# A minibinder for the bacterial type II toxin-antitoxin system HicB family antitoxin

Target sequence: MRLVYRVEFETDPKTGQVTAKLPSLNHTADFGDTAEEAVANLRELAAGFVEVLLNEGKAVPPSDATGGGGVFLALEIKEGKRRRRAMSNRRARK

Starting binder sequence: MSEIDRAIDELVELFEKEGVSAIFRVLDAFMEELSHEDSLKLLRGLAEKAERWSERARKILQYAFNYFGSEDASQLGLEFARRFRR

Predicted starting complex, target first:
């Protein structure tokens, strides 16, 4: 499963800390000392969150449209691919 | 009310024991029964107790903030993450 979400950035003028946020993925957000670090942290958090949503049978917000410019974060999410769980795959598909 | 405060302590123990599947199930139940404001109070209370949580439980709490799905909850999640320097 491939998902793409638009990223919004904020920089704290006092510390220089950067926050990166995915408004369309429930406002998932993380931070770092640079934009690159913030996005790397955000990618990890967002991927884990989407995996949990899938495992719990919850809806995953759809990808954003990518036209019109901006910064986007792409997630590659594996679902139902675990070999040792092939027979019990029904729970992973919820 | 004191029921909510007691529930926070019990939820901390539950989340440490059962992990993410318990947190979403419990949040669904509370969001059906509680106002938006009371649900945020629950999330804030969980975050305030998180200093004694394991690293795994703290990650699970991050997912709870995201699952709640408001900007208010996202701000709590950032405050929580900054405290623990994830």
């Amino acid at each position: 499963m491939r998902l793409v979400y638009r990223v919004e950035f904020e920089t704290d003028p006092k510390t220089g800390q950067v926050t990166a946020k995915l408004p369309s993925l429930n406002h998932t957000a993380d931070f770092g000392d640079t934009a690159e670090e913030a996005v790397a942290n955000l990618r990890e958090l967002a991927a884990g969150f989407v995996e949990v949503l899938l495992n719990e049978g919850k809806a995953v917000p759809p990808s954003d449209a990518t036209g019109g410019g901006g910064v986007f974060l792409a997630l590659e999410i594996k679902e139902g691919k675990r070999r040792r769980r092939a027979m019990s795959n029904r729970r992973a598909r919820k | 009310m004191s029921e909510i405060d007691r529930a926070i302590d019990e939820l901390v123990e539950l989340f440490e024991k059962e992990g993410v599947s318990a947190i979403f199930r419990v949040l669904d139940a509370f969001m059906e029964e509680l106002s938006h404001e009371d649900s945020l109070k629950l999330l804030r209370g969980l975050a305030e107790k998180a200093e004694r949580w394991s690293e795994r439980a703290r990650k699970i709490l991050q997912y709870a903030f995201n699952y709640f799905g408001s900007e208010d909850a996202s701000q709590l999640g950032l405050e929580f993450a900054r405290r623990f320097r994830r």

All structures and binding effects described here are computed predictions, not measurements.

## Helix contacts and nearby loops

Round 1 combines p.Asp28His and p.Leu78Arg. In the starting binder, Asp28 on helix 2 forms a salt bridge with target Lys58, while Leu78 on helix 5 rests against target Thr19, Ala29 and Asp30. In terms of predicted binding, the pair is a large step backward. The variant cannot be placed reliably on the target. Losing the charge pair or crowding a snug site with arginine could each be responsible. The starting design remains the parent sequence, the best so far and the basis for the next round.

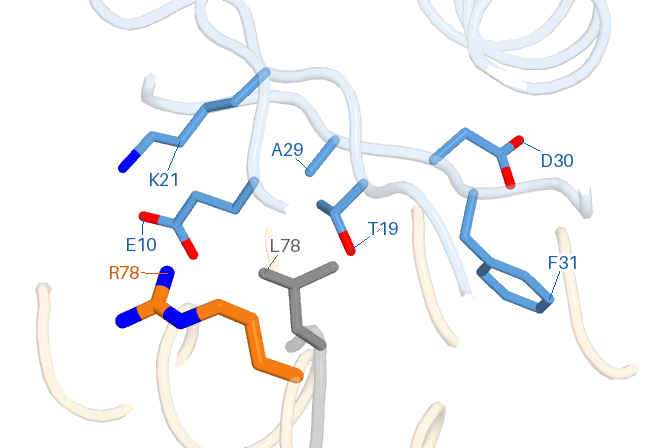
The p.Leu78Arg site, with the old side chain gray, the new one orange, and target residues including Thr19, Ala29 and Asp30 blue. These views use one predicted model apiece and draw its polar contacts as dashes; a bond that most other predictions lack is treated as absent in the text.

Round 2 makes p.Ser70Met in a binder loop, where serine only grazes target His27. Predicted affinity is reduced. Methionine makes no better contact, although binder Gln62 now meets target Leu45. The larger hydrophobic side chain may find nowhere to bury itself.

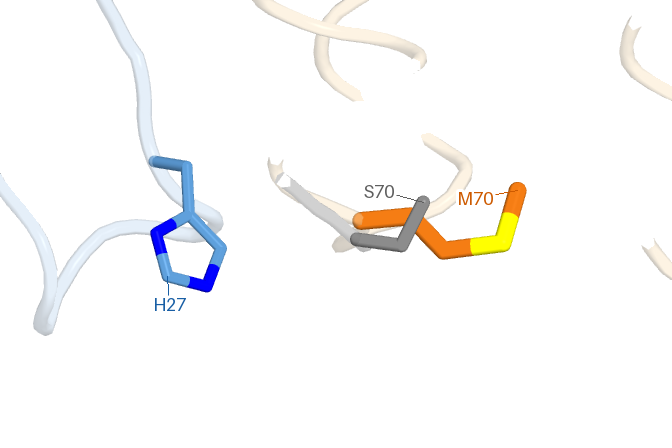
The p.Ser70Met site beside target His27.

Round 3 brings p.Arg86Tyr to the binder's last residue, which has no lasting contact with the target. With tyrosine in place, modelled binding falls. The ring finds no partner either. Binder Gln62 gains target Leu45, but binder Val20 loses target Val52, and binder Leu78 and Arg82 both lose target Thr19, suggesting an indirect cost.

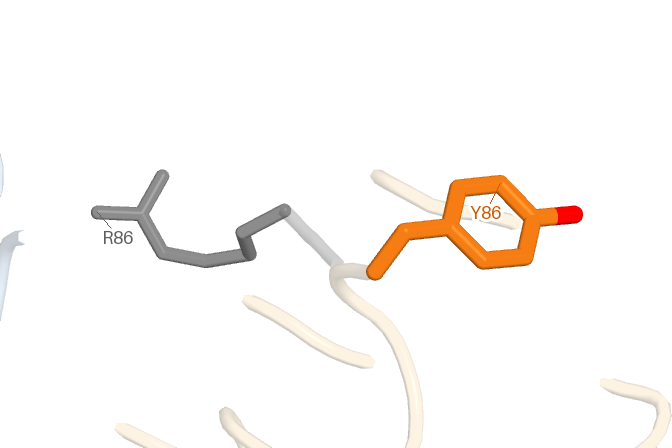
The p.Arg86Tyr site, with the old binder overlaid on the new pose and no target residue close enough to draw.

Round 4 pairs p.Tyr67Lys with p.Leu78Gln. Binder Tyr67, on helix 4, lies against target Phe49, Leu53 and Lys58, and binder Leu78 against target Thr19, Ala29 and Asp30. The predicted interaction loses much of its strength against the parent sequence. No dependable bound arrangement emerges. Both mutations trade hydrophobic surface for polar groups, and the new lysine may repel target Lys58, but their effects cannot be separated.

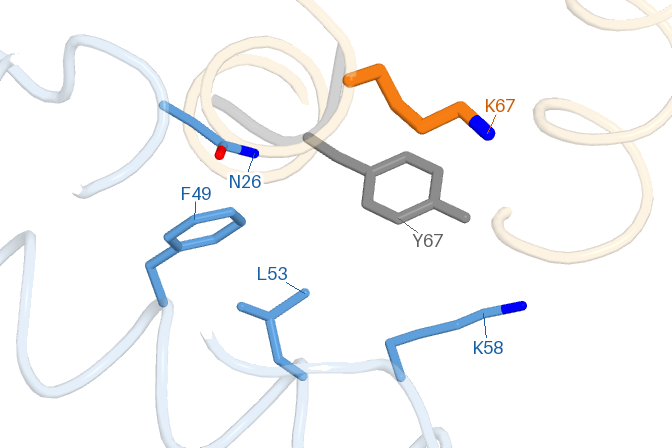
The p.Tyr67Lys site, overlaid on the earlier design's pose, with target Asn26, Phe49, Leu53 and Lys58.

Round 5 tries p.Trp53Tyr, at a binder loop position that does not engage the target. For predicted binding, this is neither a gain nor a loss. Tyrosine also stays clear, which probably explains the tolerance. Binder Gln62 again reaches target Leu45, and the parent sequence stands.

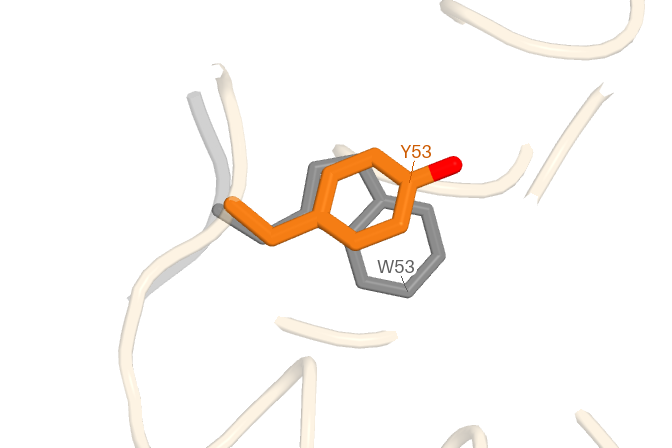
The p.Trp53Tyr site, with no target residue within drawing range.

## Around the target helix

Round 6 introduces p.Phe24Leu on binder helix 2, where the ring covers target Val52, Leu53, Glu56 and Lys58. Computed affinity is reduced. Leucine keeps these neighbours except Leu53. Binder Lys59 gains a salt bridge to target Glu44 and binder Gln62 meets target Leu45, but these apparently cannot replace the broad ring's coverage.

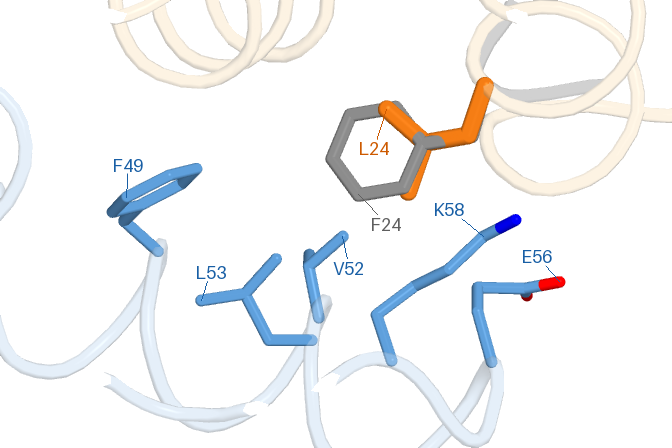
The p.Phe24Leu site among target Phe49, Val52, Leu53, Glu56 and Lys58.

Round 7 combines p.Lys59Arg on helix 4 with p.Phe84Trp on helix 5. Neither original residue touches the target consistently. With both mutations in place, predicted binding rises sharply, and this variant becomes the parent sequence. Binder Arg59 lies along target Glu44 and Leu45, while the tryptophan remains outside the interface.

Elsewhere, binder Arg25 and Glu32 form salt bridges with target Glu56 and Lys58, respectively, and binder Gln62 meets target Leu45. Binder Val20 and Leu78 lose target Val52 and Thr19, respectively, and binder Ser74 loses its hydrogen bond to the target His27 backbone. Arginine's long, positive side chain plausibly suits a leucine next to a glutamate, but tryptophan could also adjust the binder's fold, so the credit belongs to the pair.

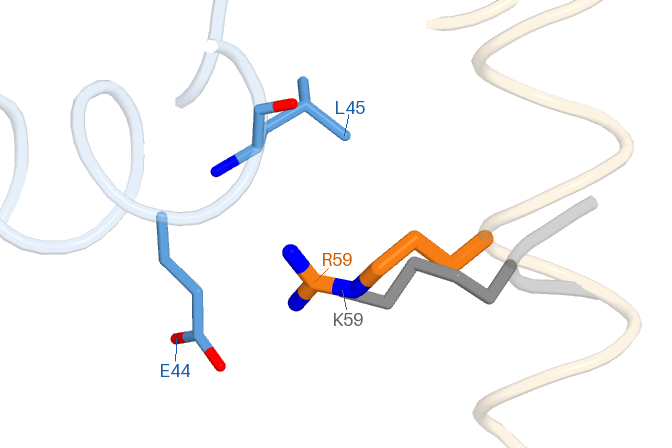
The p.Lys59Arg site with target Glu44 and Leu45.

Round 8 places p.Arg25Pro in helix 2, removing the arginine that pairs with target Glu56. The modelled interaction keeps about the strength of the parent sequence, which is retained. Proline only brushes target Glu56. Binder Glu32 loses its salt bridge and binder Leu78 leaves target Phe31, while binder Ser74 regains its hydrogen bond. Although proline often strains helices, it seems tolerated here, and these salt bridges may contribute little.

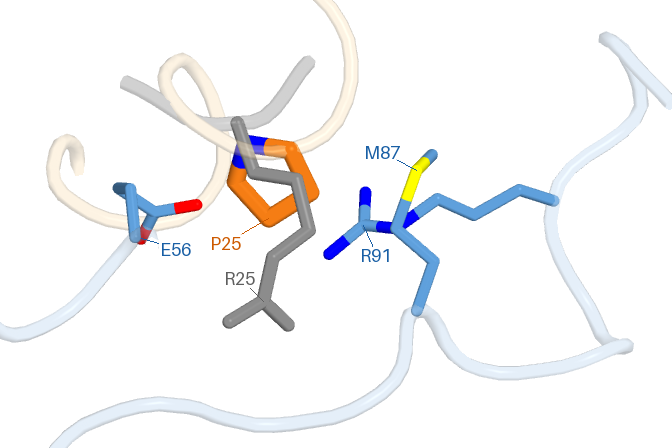
The p.Arg25Pro site, with the old binder overlaid on the new pose, near target Glu56, Met87 and Arg91.

## The scaffold and the faces of helices 4 and 5

Round 9 makes p.Ala7Arg on helix 1, where alanine has no regular target partner. In terms of predicted binding, it improves on the parent sequence and is carried forward. Arginine has no such partner either. The salt bridges from binder Arg25 and Glu32 disappear, and binder Ser74 shifts its hydrogen bond from the backbone of target Asn26 to that of His27. These contacts do not explain the gain.

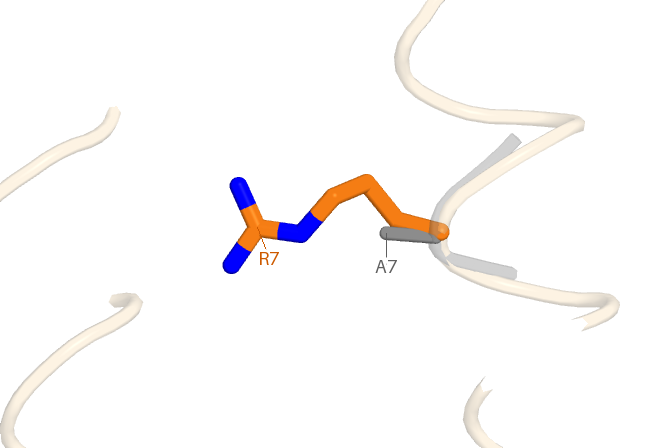
The p.Ala7Arg site, with no target residue near enough to show.

Round 10 joins the reversion p.Arg59Lys to p.Arg82Ala. Binder Arg59 touches target Leu45, while Arg82, on binder helix 5, hydrogen-bonds to Gln17 and Thr19 and leans on Phe31 in the target's strands. Expected affinity is greatly reduced. Lysine scarcely reaches target Leu45, and alanine keeps target Phe31 but cannot supply the hydrogen bonds. Either loss could matter.

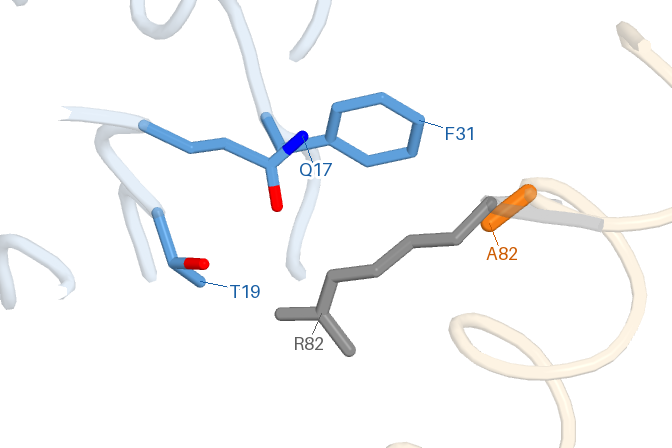
The p.Arg82Ala site facing target Gln17, Thr19 and Phe31.

Round 11 tests p.Tyr67His alone. In the current parent sequence, the tyrosine contacts target Leu53 and Lys58. With histidine in place, predicted binding falls steeply. The smaller, more polar ring touches target Phe49 and Lys58 but misses Leu53. This suggests that the patch needs a large, fairly hydrophobic ring, which also fits the lysine variant of round 4.

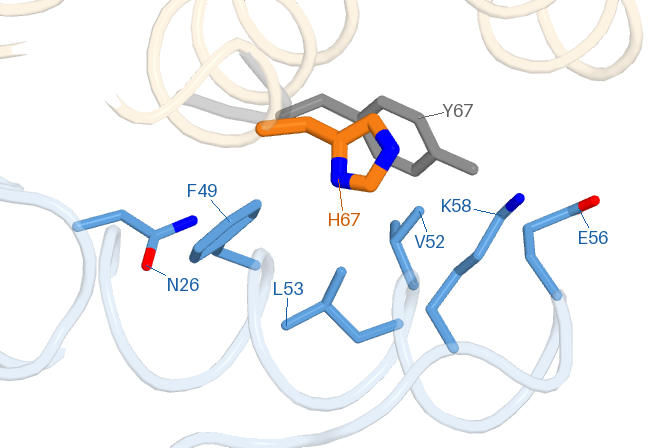
The p.Tyr67His site, with target residues including Phe49, Leu53 and Lys58.

Round 12 reverses a charge on helix 5 with p.Arg85Glu. The arginine forms a salt bridge with target Asp30 and rests on target Phe31. The computed interaction loses a great deal of strength against the parent sequence. Glutamate keeps the Phe31 contact but not the bridge, and probably repels the aspartate. New contacts from binder Tyr67 to target Phe49 and binder Leu78 to target Phe31 do not compensate.

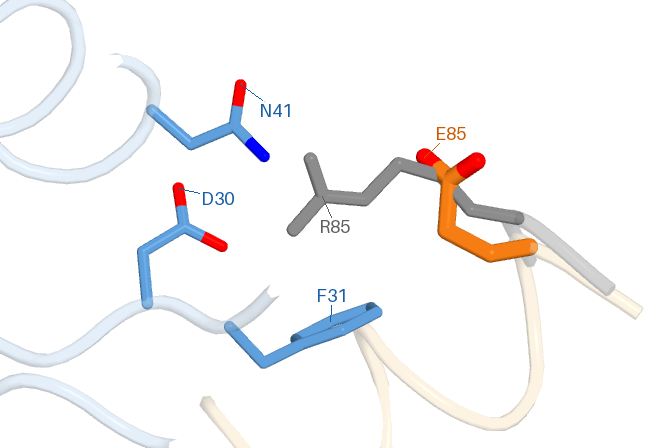
The p.Arg85Glu site with target Asp30, Phe31 and Asn41.

Round 13 introduces p.Phe68Met on helix 4, at a position without persistent target contact. For predicted binding, it is an improvement, and the variant becomes the parent sequence. Methionine adds no contact, so the interface offers no explanation. A flexible side chain might fit better within the binder, but that is conjecture.

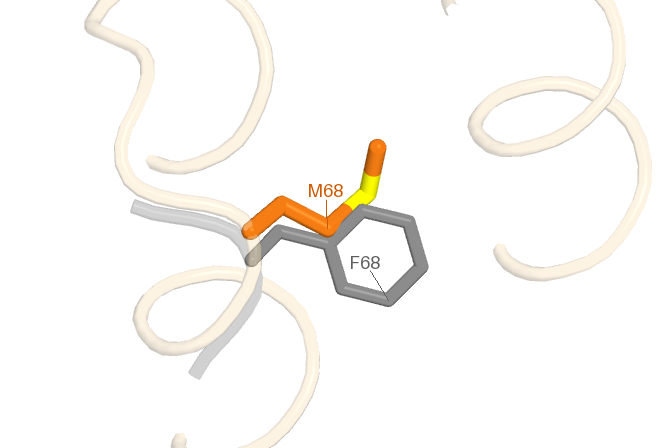
The p.Phe68Met site, with no target residue close enough to appear.

Round 14 combines p.Asn66Ile and p.Arg82Leu. Binder Asn66, on helix 4, makes a backbone hydrogen bond to target Asn26 and touches target Thr28 and Phe49. Binder Arg82 engages target Gln17, Thr19 and Phe31. Predicted affinity is reduced. Isoleucine preserves the asparagine's contacts and adds packing against target Asn26 and Leu45, while leucine retains only target Phe31. As in round 10, the missing arginine hydrogen bonds are a plausible cause, though neither round isolates them.

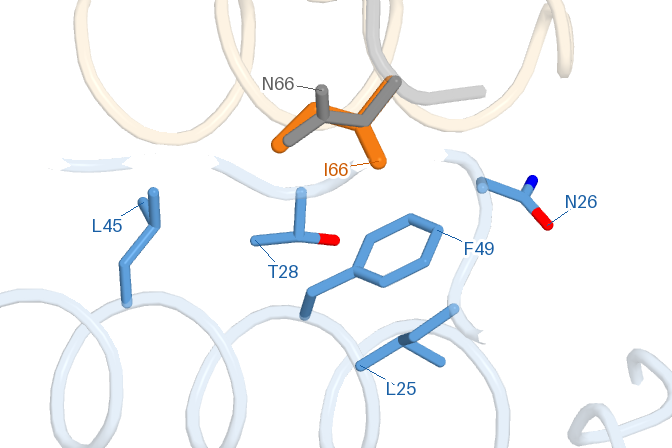
The p.Asn66Ile site among target Leu25, Asn26, Thr28, Leu45 and Phe49.

Round 15 makes p.Glu71Phe on helix 5, where glutamate forms a salt bridge with target Lys21 and touches target His27. With phenylalanine in place, modelled binding stays roughly level, and the mutation is not kept. The ring holds the His27 contact without the bridge. Perhaps that charge pair is worth little, or ring packing offsets its loss.

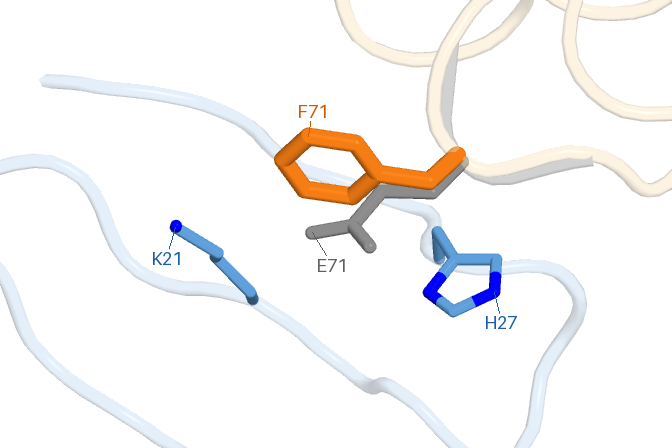
The p.Glu71Phe site beside target Lys21 and His27.

Round 16 changes helix 4 with p.Arg59Asp and p.Tyr63Asn. The arginine touches target Leu45, and the tyrosine spans target Leu45, Gly48, Phe49 and Val52. The predicted interaction loses strength against the parent sequence. Aspartate still meets target Leu45. Asparagine hydrogen-bonds to that residue's backbone and touches target Leu45 and Phe49, but gives up Gly48 and Val52.

Elsewhere, binder Gln62 hydrogen-bonds to the target Ala29 backbone, binder Tyr67 reaches target Phe49, and binder Asp28 approaches the like-charged target Glu56. Losing the ring over the space left by glycine may be costly, as may bringing acids near target Glu44 and Glu56. The paired mutations leave this unresolved.

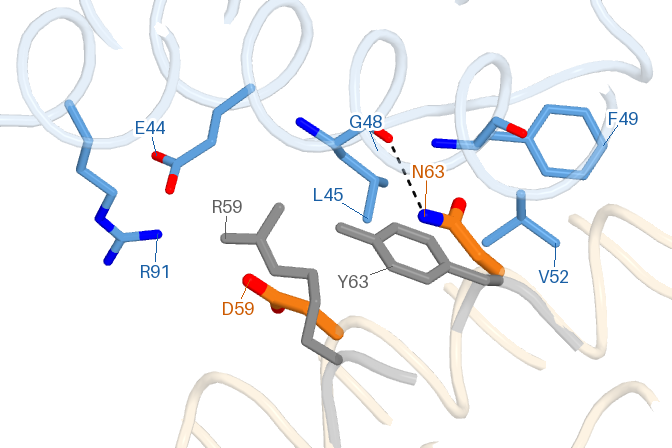
The p.Tyr63Asn and p.Arg59Asp sites, with target residues including Glu44, Leu45, Gly48, Phe49 and Val52.

## The whole interface

The best design comes from round 13 and carries p.Ala7Arg, p.Lys59Arg, p.Phe68Met and p.Phe84Trp. It is predicted to bind far better than the start, with a confidently modelled interface, although only Arg59 among its new residues consistently touches the target.

Final binder sequence: MSEIDRRIDELVELFEKEGVSAIFRVLDAFMEELSHEDSLKLLRGLAEKAERWSERARRILQYAFNYMGSEDASQLGLEFARRWRR

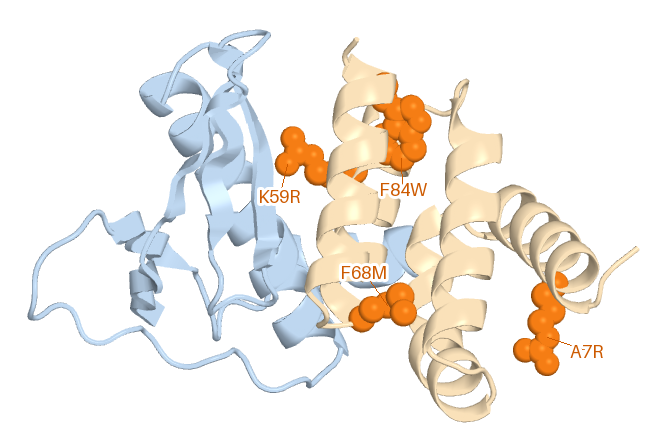
The final complex, with the target pale blue, the binder pale orange, and side chains that differ from the start as orange spheres.

The predictions favor large aromatic side chains at binder positions 24, 63 and 67, covering the target helix from Leu45 to Glu56, with binder Arg59 alongside. Against the target's strands, they favor binder Arg85 opposite target Asp30, binder Arg82 hydrogen-bonding to target Gln17 and Thr19, and binder Leu78 over target Ala29 and Asp30. Binder Asp28 supplies a salt bridge to target Lys58. The evidence is clearest for binder positions 24, 67 and 85, each mutated alone; the others rest on paired mutations.

Binder positions 25, 53 and 71 tolerate the replacements tried, while Arg7 and Met68 help for reasons the contacts leave open. The predictions argue against shrinking the interface rings or making those positions more polar, placing an acid opposite target Asp30, and adding hydrophobic bulk at binder positions 70 and 86, where it finds no target surface to cover.